# Tuning an antibody against a Stage 0 sporulation protein A homolog

The target is the Stage 0 sporulation protein A homolog from Eubacteriales.

Target sequence: MFNIVICDDEIALIKDLKELLNRYAADTGREFCLFEFHDGIELLENYQPDFDLIFLDIKMEKLGGLKTAEEIRKTDSTVGLFFLTSLSQYVWKGYEYGAINYLLKPMKYGRLKMELDRFFSRYQGREEP

Starting antibody Fv, numbered sequentially along each chain: VH: EVKLEESGGGLVQPGGSMKLSCAASGFTLSDYSMNWVRQSPEKGLEWVAEISRKIGRIAIYYAESVKERFTILRDDSKSSVYLQMNSLRAEDTGIYYCSRMILKEDSGINFLLDVWGAGTTVTVSS VL: DIQMTQSPTSLSASVGETVTITCRTSENIYNVLTWYQQKQGKSPQVLVYNANKLEDGVPSRFSGSGSGTQYSLKINSLQPEDFGTYYCQHSFSPTPTFGGGTKLEIK

Predicted structure:
């Protein structure tokens, strides 16, 4: 069981990513527990140390994705982090803020599957004794 | 009070070396990415280098005109940023500013230089 | 590198006039553009970011506009303290280049 967070202020994008994650779970036999947040403040206020992977939108109202990632990394240096972005030109900041990679919107299953396969091939989650 | 003070400028011959220092006070240096920007009458403001704070990893960027000759460094324990300049050329002459970078996320993602020092003058002349 | 071209290079105007300074970019920077003001003998100060957002404390007679590869800074009803040099800068890539500057002088 893996705890996966989706943080995006657009409900339609959250829905789209959930559908892709459910497809990946079915294709691979993995089980996910999905947590949804609509801005960086909500995520930070409800942060749990057992989150395994976070999909974080860069452009959000209230607290944006880069500043949210900064706050997460003050206390959790190990959670996986993917930025969601419409512009590939911001990708050069991802490693500076501790992201594994970025995903371009609109999200496509093939790219998501490739990144998740890579992530899980190296991950030692909290559910593995 | 937030303040940046540059030092180490002066006269140097072409091919020489010089190290600039930037002392920060009134804020925690480790919370900010830092930049060097130079200014000459011919080119106006010219961005030189950036060194990021450590969130995930430190990133360093240079202008093409100074790449492999200049090295930006930070020492957060001394609240200081440095610029090591080697193989200096006449076109490196100018006023060198240290500046603090901040992130604005209102409608876009903008990095801007909100605090500047008074600058230190570097003259590369035979 | 993204090239930033400002025009005019210099401009003479009287107190009370309205002036416009332009900045053209070699590629789309998606409004990731900052305007700085530098008064004689001083270091630069932020005026406008994201092409059209005023920094706190900047008078409302300043306004920024534009998109794509063309941006403008407008100063309505010039005041004596507005004379100096204005620079645009992008932060859209790892090499955030400046424009060449526009010197605004009193007529």
């Amino acid at each position: 069981m893996f705890n996966i967070v989706i943080c995006d202020d657009e409900i339609a994008l959250i829905k789209d990513l959930k559908e892709l994650l459910n497809r990946y779970a079915a294709d691979t036999g993995r089980e996910f527990c999905l947590f949804e947040f609509h801005d960086g403040i909500e995520l930070l206020e409800n942060y749990q140390p057992d989150f395994d992977l976070i999909f974080l939108d860069i452009k959000m109202e209230k607290l944006g994705g880069l500043k949210t990632a900064e706050e997460i990394r003050k206390t959790d240096s190990t959670v996986g982090l993917f930025f969601l972005t419409s512009l590939s030109q911001y990708v050069w900041k991802g490693y500076e803020y501790g992201a594994i990679n970025y995903l371009l919107k609109p999200m496509k299953y093939g790219r998501l599957k490739m990144e998740l396969d890579r992530f899980f091939s190296r991950y030692q989650g909290r559910e593995e004794p | 009070e937030v303040k940046l003070e540059e030092s180490g400028g002066g006269l140097v011959q072409p091919g020489g070396s010089m190290k600039l220092s930037c002392a920060a006070s009134g804020f925690t240096l480790s919370d900010y990415s830092m930049n060097w920007v130079r200014q000459s009458p011919e080119k106006g403001l010219e961005w030189v280098a950036e060194i990021s704070r450590k969130i995930g990893r430190i990133a360093i960027y240079y202008a093409e005109s100074v790449k492999e000759r200049f090295t930006i460094l930070r020492d957060d324990s001394k609240s200081s940023v440095y610029l090591q300049m080697n193989s200096l050329r006449a076109e490196d002459t100018g006023i060198y500013y240290c500046s603090r970078m901040i992130l604005k996320e209102d409608s876009g993602i903008n990095f801007l230089l909100d605090v500047w020092g008074a600058g230190t003058t570097v003259t590369v002349s035979s | 590198d993204i090239q930033m071209t400002q025009s005019p290079t210099s401009l003479s105007a009287s107190v009370g006039e309205t002036v416009t300074i332009t900045c053209r970019t070699s590629e789309n920077i998606y409004n990731v553009l900052t305007w700085y003001q530098q008064k004689q003998g001083k270091s630069p100060q932020v005026l406008v970011y994201n092409a059209n957002k005023l920094e706190d404390g900047v008078p409302s007679r300043f306004s920024g506009s534009g998109s794509g590869t063309q941006y403008s800074l407008k100063i309505n009803s010039l005041q004596p303290e507005d004379f100096g040099t204005y620079y645009c800068q992008h932060s859209f890539s790892p090499t955030p280049t400046f424009g060449g500057g526009t010197k605004l002088e009193i007529k």

Every structure and binding outcome here is computed, and none is measured.

## 1. Heavy-chain R53N

What happens when the heavy-chain swap R53N puts a short amide in CDR-H2? Computed binding goes down sharply, so the starting design remains the parent. Arg53 forms a salt bridge with target Glu70 and a hydrogen bond to target Tyr97. Asparagine has neither its charge nor its reach, which may be why the variant cannot be placed reliably on the target.

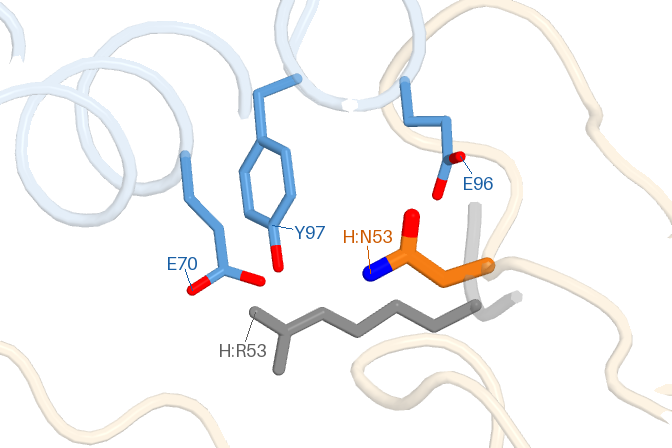
Heavy-chain R53N, with the old side chain gray, the new one orange and target Glu70, Glu96 and Tyr97 blue. Here and below, any dashes link polar atoms that lie close in one sampled model; the text follows the consensus of the predictions, so the two can differ.

## 2. Heavy-chain I109L and F111M

How do two hydrophobic exchanges in CDR-H3, heavy-chain I109L and F111M, fare? Predicted affinity is far lower, and both are dropped. In the parent, Ile109 rests against target Ile58, Lys59, Leu66 and Tyr90, while Phe111 lies against target Lys93. The variant has no dependable binding position. Shape seems to matter beyond hydrophobicity, though either swap could be responsible.

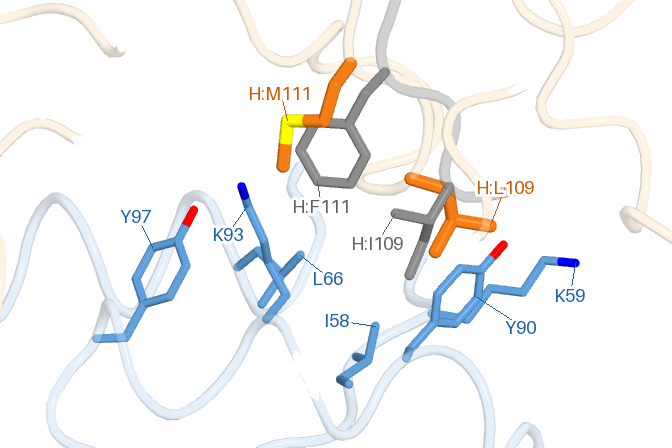
Heavy-chain I109L and F111M near target Ile58, Leu66, Tyr90 and Lys93.

## 3. Heavy-chain S107N

What does heavy-chain S107N do in the same loop? It is predicted to boost binding, and this design becomes the parent. Ser107 only grazes target Lys59, whereas Asn107 brushes the target loop from Met60 to Gly64.

The antibody also shifts. Heavy-chain Leu103 lets go of target Leu66 and Lys67, while heavy-chain Asp106 settles against target Leu63 and Lys67 and forms a backbone-to-backbone hydrogen bond with target Gly64. The gain probably owes more to this reseating than to the asparagine's own faint contacts.

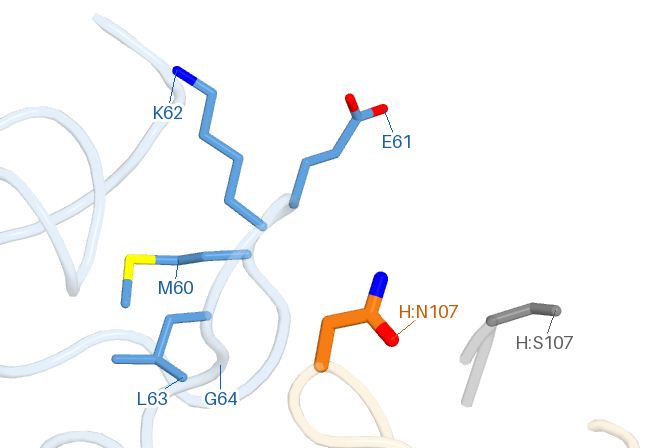
Heavy-chain S107N beside target Met60 to Gly64, with the old binder laid onto the new pose.

## 4. Heavy-chain I58P and N107D

What follows from pairing heavy-chain I58P with N107D? The modelled interaction gets much weaker, and the parent stays. Position 58, in CDR-H2, makes no lasting target contact before or after, and Asp107 loses the asparagine's light touch on the target loop. The antibody moves, gaining some contacts but breaking the backbone bond between heavy-chain Gly56 and target Glu96. Proline may distort CDR-H2, or the new negative charge may be unwelcome near target Glu61.

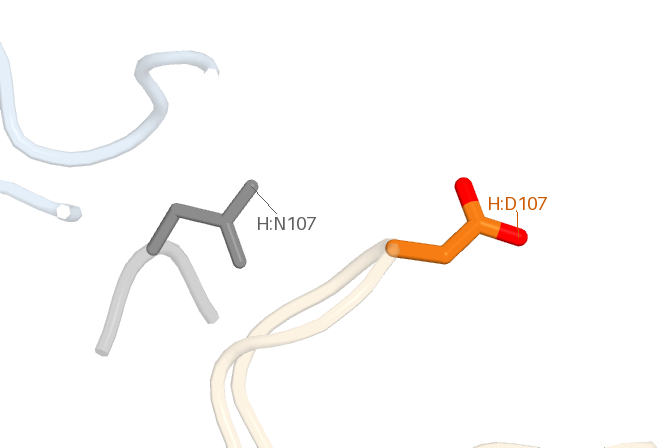
Heavy-chain N107D, with the old binder laid onto the new pose and no target residue close enough to draw.

## 5. Heavy-chain R57N and light-chain S93V

How does the design respond to heavy-chain R57N with light-chain S93V? Predicted binding is improved, and both swaps join the parent. In CDR-H2, Asn57 keeps the arginine's packing against target Tyr95 and its backbone bond with target Glu96, and adds a hydrogen bond to the Tyr95 backbone. Heavy-chain Ile55 now also meets Glu96. In CDR-L3, Val93 touches target Tyr90 as serine did.

A short amide suits a nearby backbone, and valine offers an aromatic ring more nonpolar surface, so either swap or both may help.

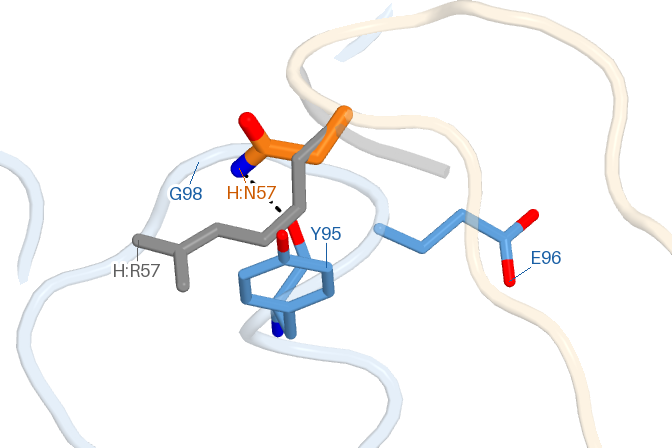
Heavy-chain R57N with target Tyr95, Glu96 and Gly98.

## 6. Heavy-chain F111L

What if heavy-chain F111L trades a ring for a branched side chain? Predicted binding is greatly reduced, so phenylalanine stays. In the parent, Phe111 touches both Leu66 and Lys93 of the target, but leucine reaches only Lys93. Heavy-chain Asp106 also loses its packing against target Leu63 and Lys67. The broad ring appears to span two target residues and help hold CDR-H3 in place.

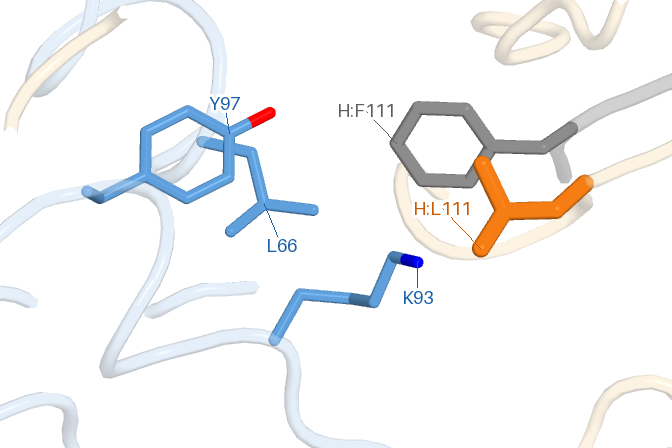
Heavy-chain F111L among target Leu66, Lys93 and Tyr97.

## 7. Heavy-chain I109V and light-chain Y30N

Where do two smaller side chains, from heavy-chain I109V and light-chain Y30N, take the design? Predicted affinity is lower, and neither is kept. Val109 contacts target Tyr90 instead of Leu66, while Asn30 in CDR-L1 still meets target Leu87. Heavy-chain Asp106 loses the contacts it gained in trial 3, and heavy-chain Leu103 returns to target Leu66 and Lys67. CDR-H3 may be slipping toward its earlier arrangement, or asparagine may cover Leu87 less well than tyrosine.

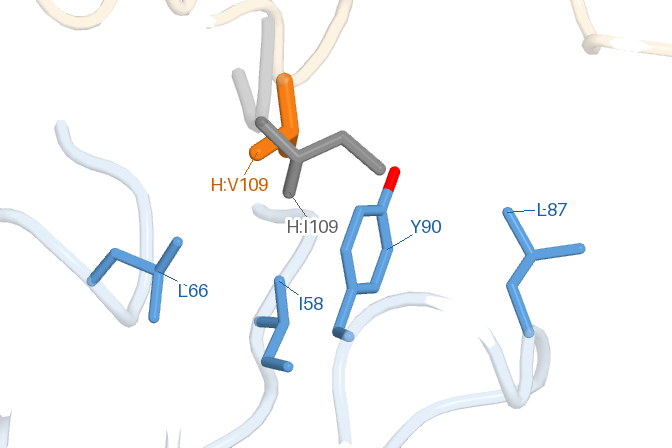
Heavy-chain I109V with target Ile58, Leu66, Leu87 and Tyr90.

## 8. Heavy-chain A59F and light-chain F92Y

What about two larger ones, from heavy-chain A59F and light-chain F92Y? The pair is predicted to diminish binding severely and is set aside. Phe59 adds target Tyr95 to alanine's contact with target Glu96. Tyr92 keeps target Leu87 and gains packing and a hydrogen bond with target Gln89. However, heavy-chain Asn57 loses both its packing and its hydrogen bond at Tyr95. The new contacts may displace more useful ones, although this trial cannot separate the swaps.

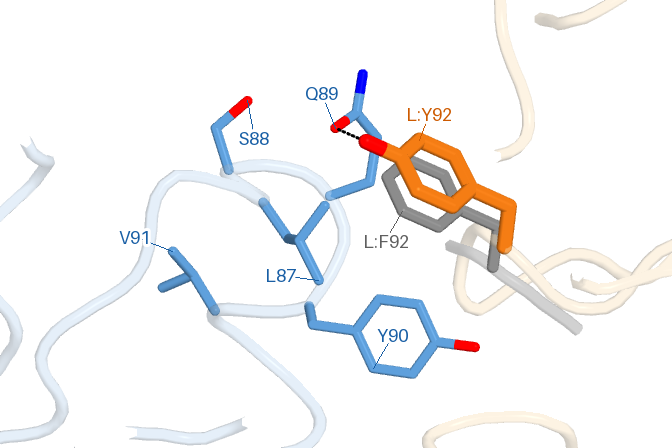
Light-chain F92Y beside target Leu87 to Val91, including Gln89.

## 9. Heavy-chain G56T

What comes of giving glycine a side chain through heavy-chain G56T? Computed binding goes down, and the parent keeps Gly56. Threonine preserves the backbone bond with target Glu96, hydrogen-bonds to the backbone of target Tyr97 and presses against Tyr97 and Gly98. Next door, heavy-chain Ile55 loses target Glu70 and Glu96. The added bulk seems to cost more in neighbouring fit than it earns.

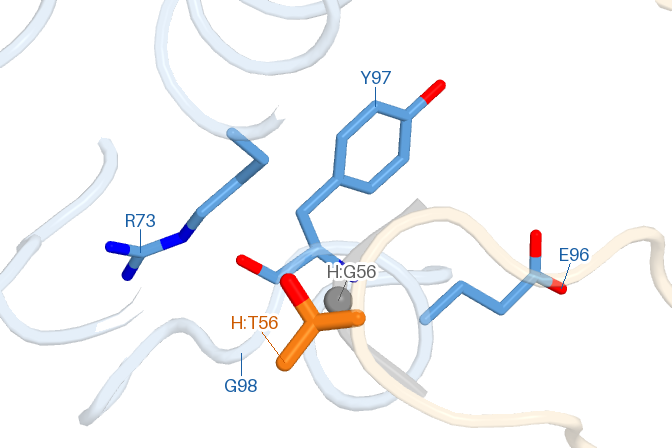
Heavy-chain G56T near target Arg73, Glu96, Tyr97 and Gly98.

## 10. Heavy-chain G56M and A59H

How does a flexible side chain there, heavy-chain G56M, perform alongside A59H? The modelled interaction gets weaker, so the parent stands. Met56 reaches target Arg73 and Gly98 but gives up the backbone bond with target Glu96. His59 touches target Tyr95 as well as Glu96, while heavy-chain Ile55 loses its packing on Glu96 and heavy-chain Asn57 its packing on Tyr95. The echoes of trials 8 and 9 suggest crowding at either position.

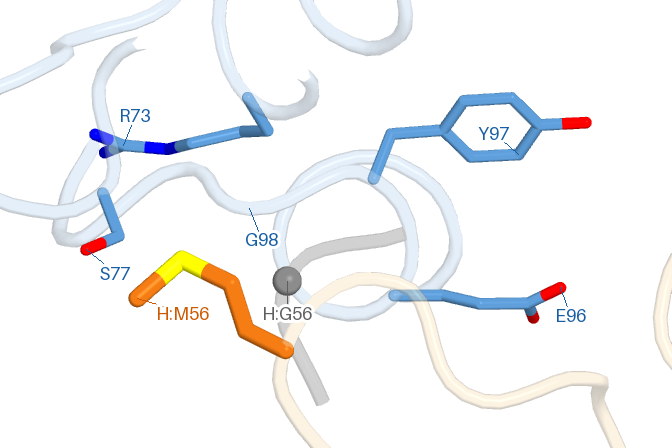
Heavy-chain G56M with target Arg73, Ser77 and Glu96 to Gly98.

## 11. Heavy-chain S52K and G56H

What is the effect of heavy-chain S52K with G56H? Predicted affinity is much lower, and the swaps are discarded. In the parent, Ser52 and Gly56 both sit against target Glu96. Lysine could in principle pair with that glutamate, but no trustworthy complex emerges. There may be too little room for one or both larger residues.

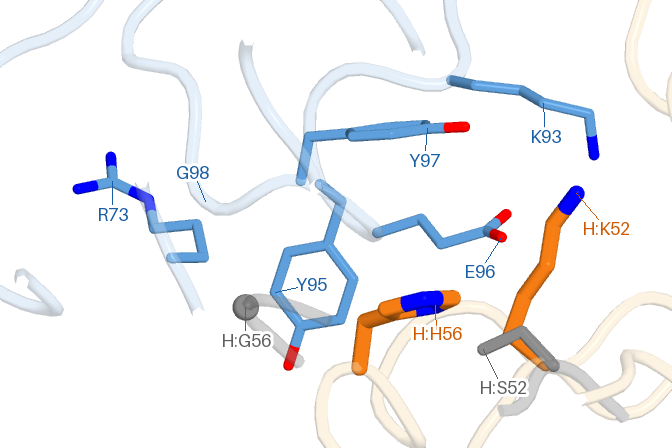
Heavy-chain S52K and G56H laid onto the parent's pose, near target Arg73, Lys93 and Glu96.

## 12. Heavy-chain S52F and G56R

What if the ring and positive charge change places, with heavy-chain S52F and G56R? Predicted binding is again steeply reduced, and the parent is retained. The variant's placement is too uncertain to tell what replaces the serine's packing and the glycine's backbone bond at target Glu96. Every replacement tried for Gly56 comes with a loss, which fits a preference for small size or glycine's backbone freedom, though only threonine is tested alone.

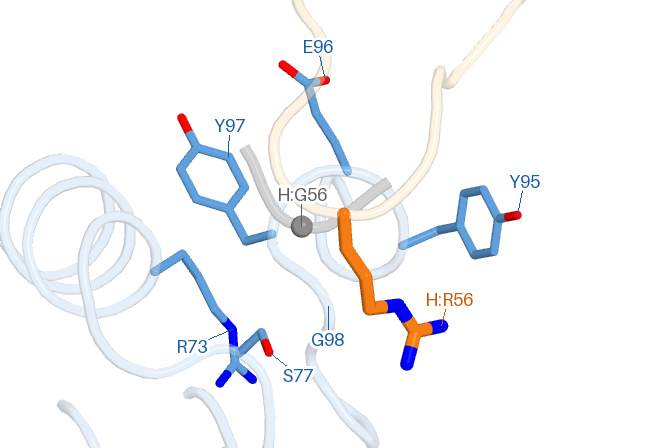
Heavy-chain G56R laid onto the parent's pose, near target Arg73, Ser77 and Tyr95 to Gly98.

## 13. Heavy-chain R53N and A59Y

How does heavy-chain R53N behave in this parent, together with A59Y? Computed binding drops a long way, and neither swap is carried forward. The parent's Arg53 pairs with target Glu70 and its Ala59 tucks against target Glu96, whereas the variant finds no convincing fit. Given trial 1, losing the arginine may be enough, and the tyrosine's share is unknown.

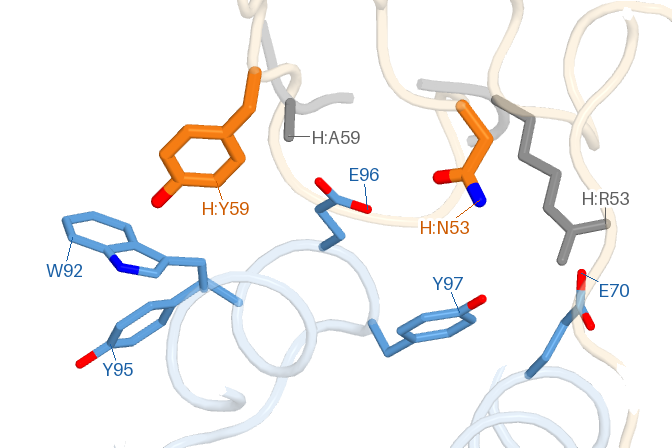
Heavy-chain R53N and A59Y with target Glu70, Trp92, Tyr95 and Glu96.

## 14. Heavy-chain E50R and light-chain P94T

What does a charge reversal, heavy-chain E50R, do alongside light-chain P94T? The modelled interaction gets far weaker, leaving the parent in place. Glu50 lies near the like-charged target Glu96 but forms a salt bridge with target Lys93, which Pro94 only skims. The variant's contacts cannot be read with confidence. Arginine would probably repel Lys93, and removing proline might also loosen CDR-L3.

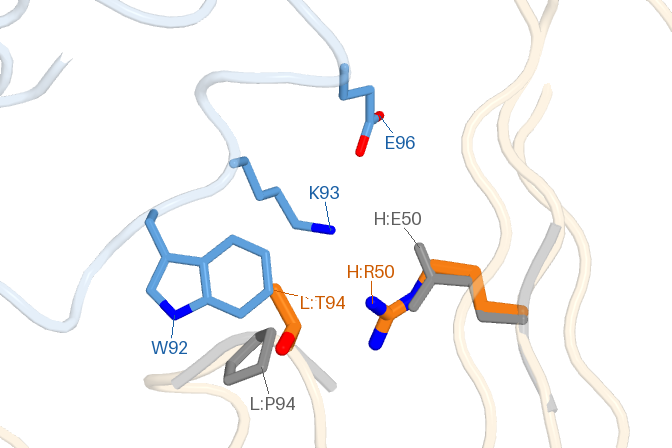
Heavy-chain E50R and light-chain P94T laid onto the parent's pose, near target Trp92, Lys93 and Glu96.

## What this target wants

The best design comes from trial 5 and carries heavy-chain S107N and R57N with light-chain S93V. Its predicted affinity is far higher than the starting design's, and its interface is modelled with confidence.

Final sequence: VH: EVKLEESGGGLVQPGGSMKLSCAASGFTLSDYSMNWVRQSPEKGLEWVAEISRKIGNIAIYYAESVKERFTILRDDSKSSVYLQMNSLRAEDTGIYYCSRMILKEDNGINFLLDVWGAGTTVTVSS VL: DIQMTQSPTSLSASVGETVTITCRTSENIYNVLTWYQQKQGKSPQVLVYNANKLEDGVPSRFSGSGSGTQYSLKINSLQPEDFGTYYCQHSFVPTPTFGGGTKLEIK

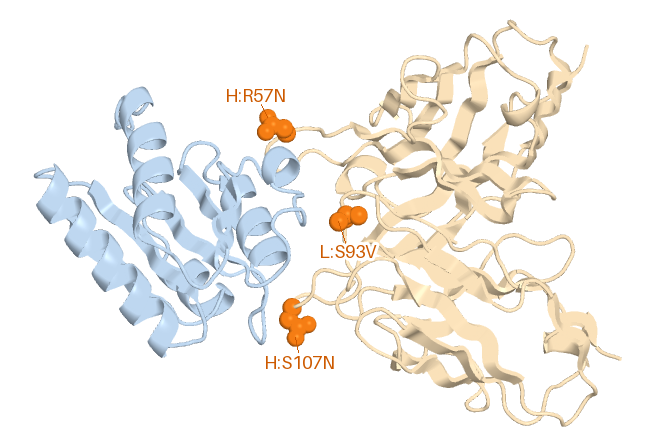
The whole final complex, with the target pale blue, the binder pale orange and side chains that differ from the start as orange spheres.

In heavy-chain CDR-H2, the predictions favor complementary charges: acidic Glu50 for target Lys93 and long, basic Arg53 for target Glu70. Around target Tyr95 to Tyr97, they favor a close fit from hydrophobic Ile55, a hydrogen-bonding Asn57 and small residues at 52, 56 and 59.

In heavy-chain CDR-H3, they favor Asp106 and neutral Asn107 along the target's Glu61 to Gly64 loop, Ile109 on target Leu66, and aromatic Phe111 spanning target Leu66 and Lys93. The favored light chain sets the rings of Tyr30 and Phe92 on target Leu87, and Val93 on target Tyr90.

The predictions argue against removing either salt bridge, adding bulk at the small CDR-H2 positions, or trimming and reshaping the hydrophobic side chains of CDR-H3, although several of these lessons rest on paired swaps. Judge each new contact together with what its neighbours lose.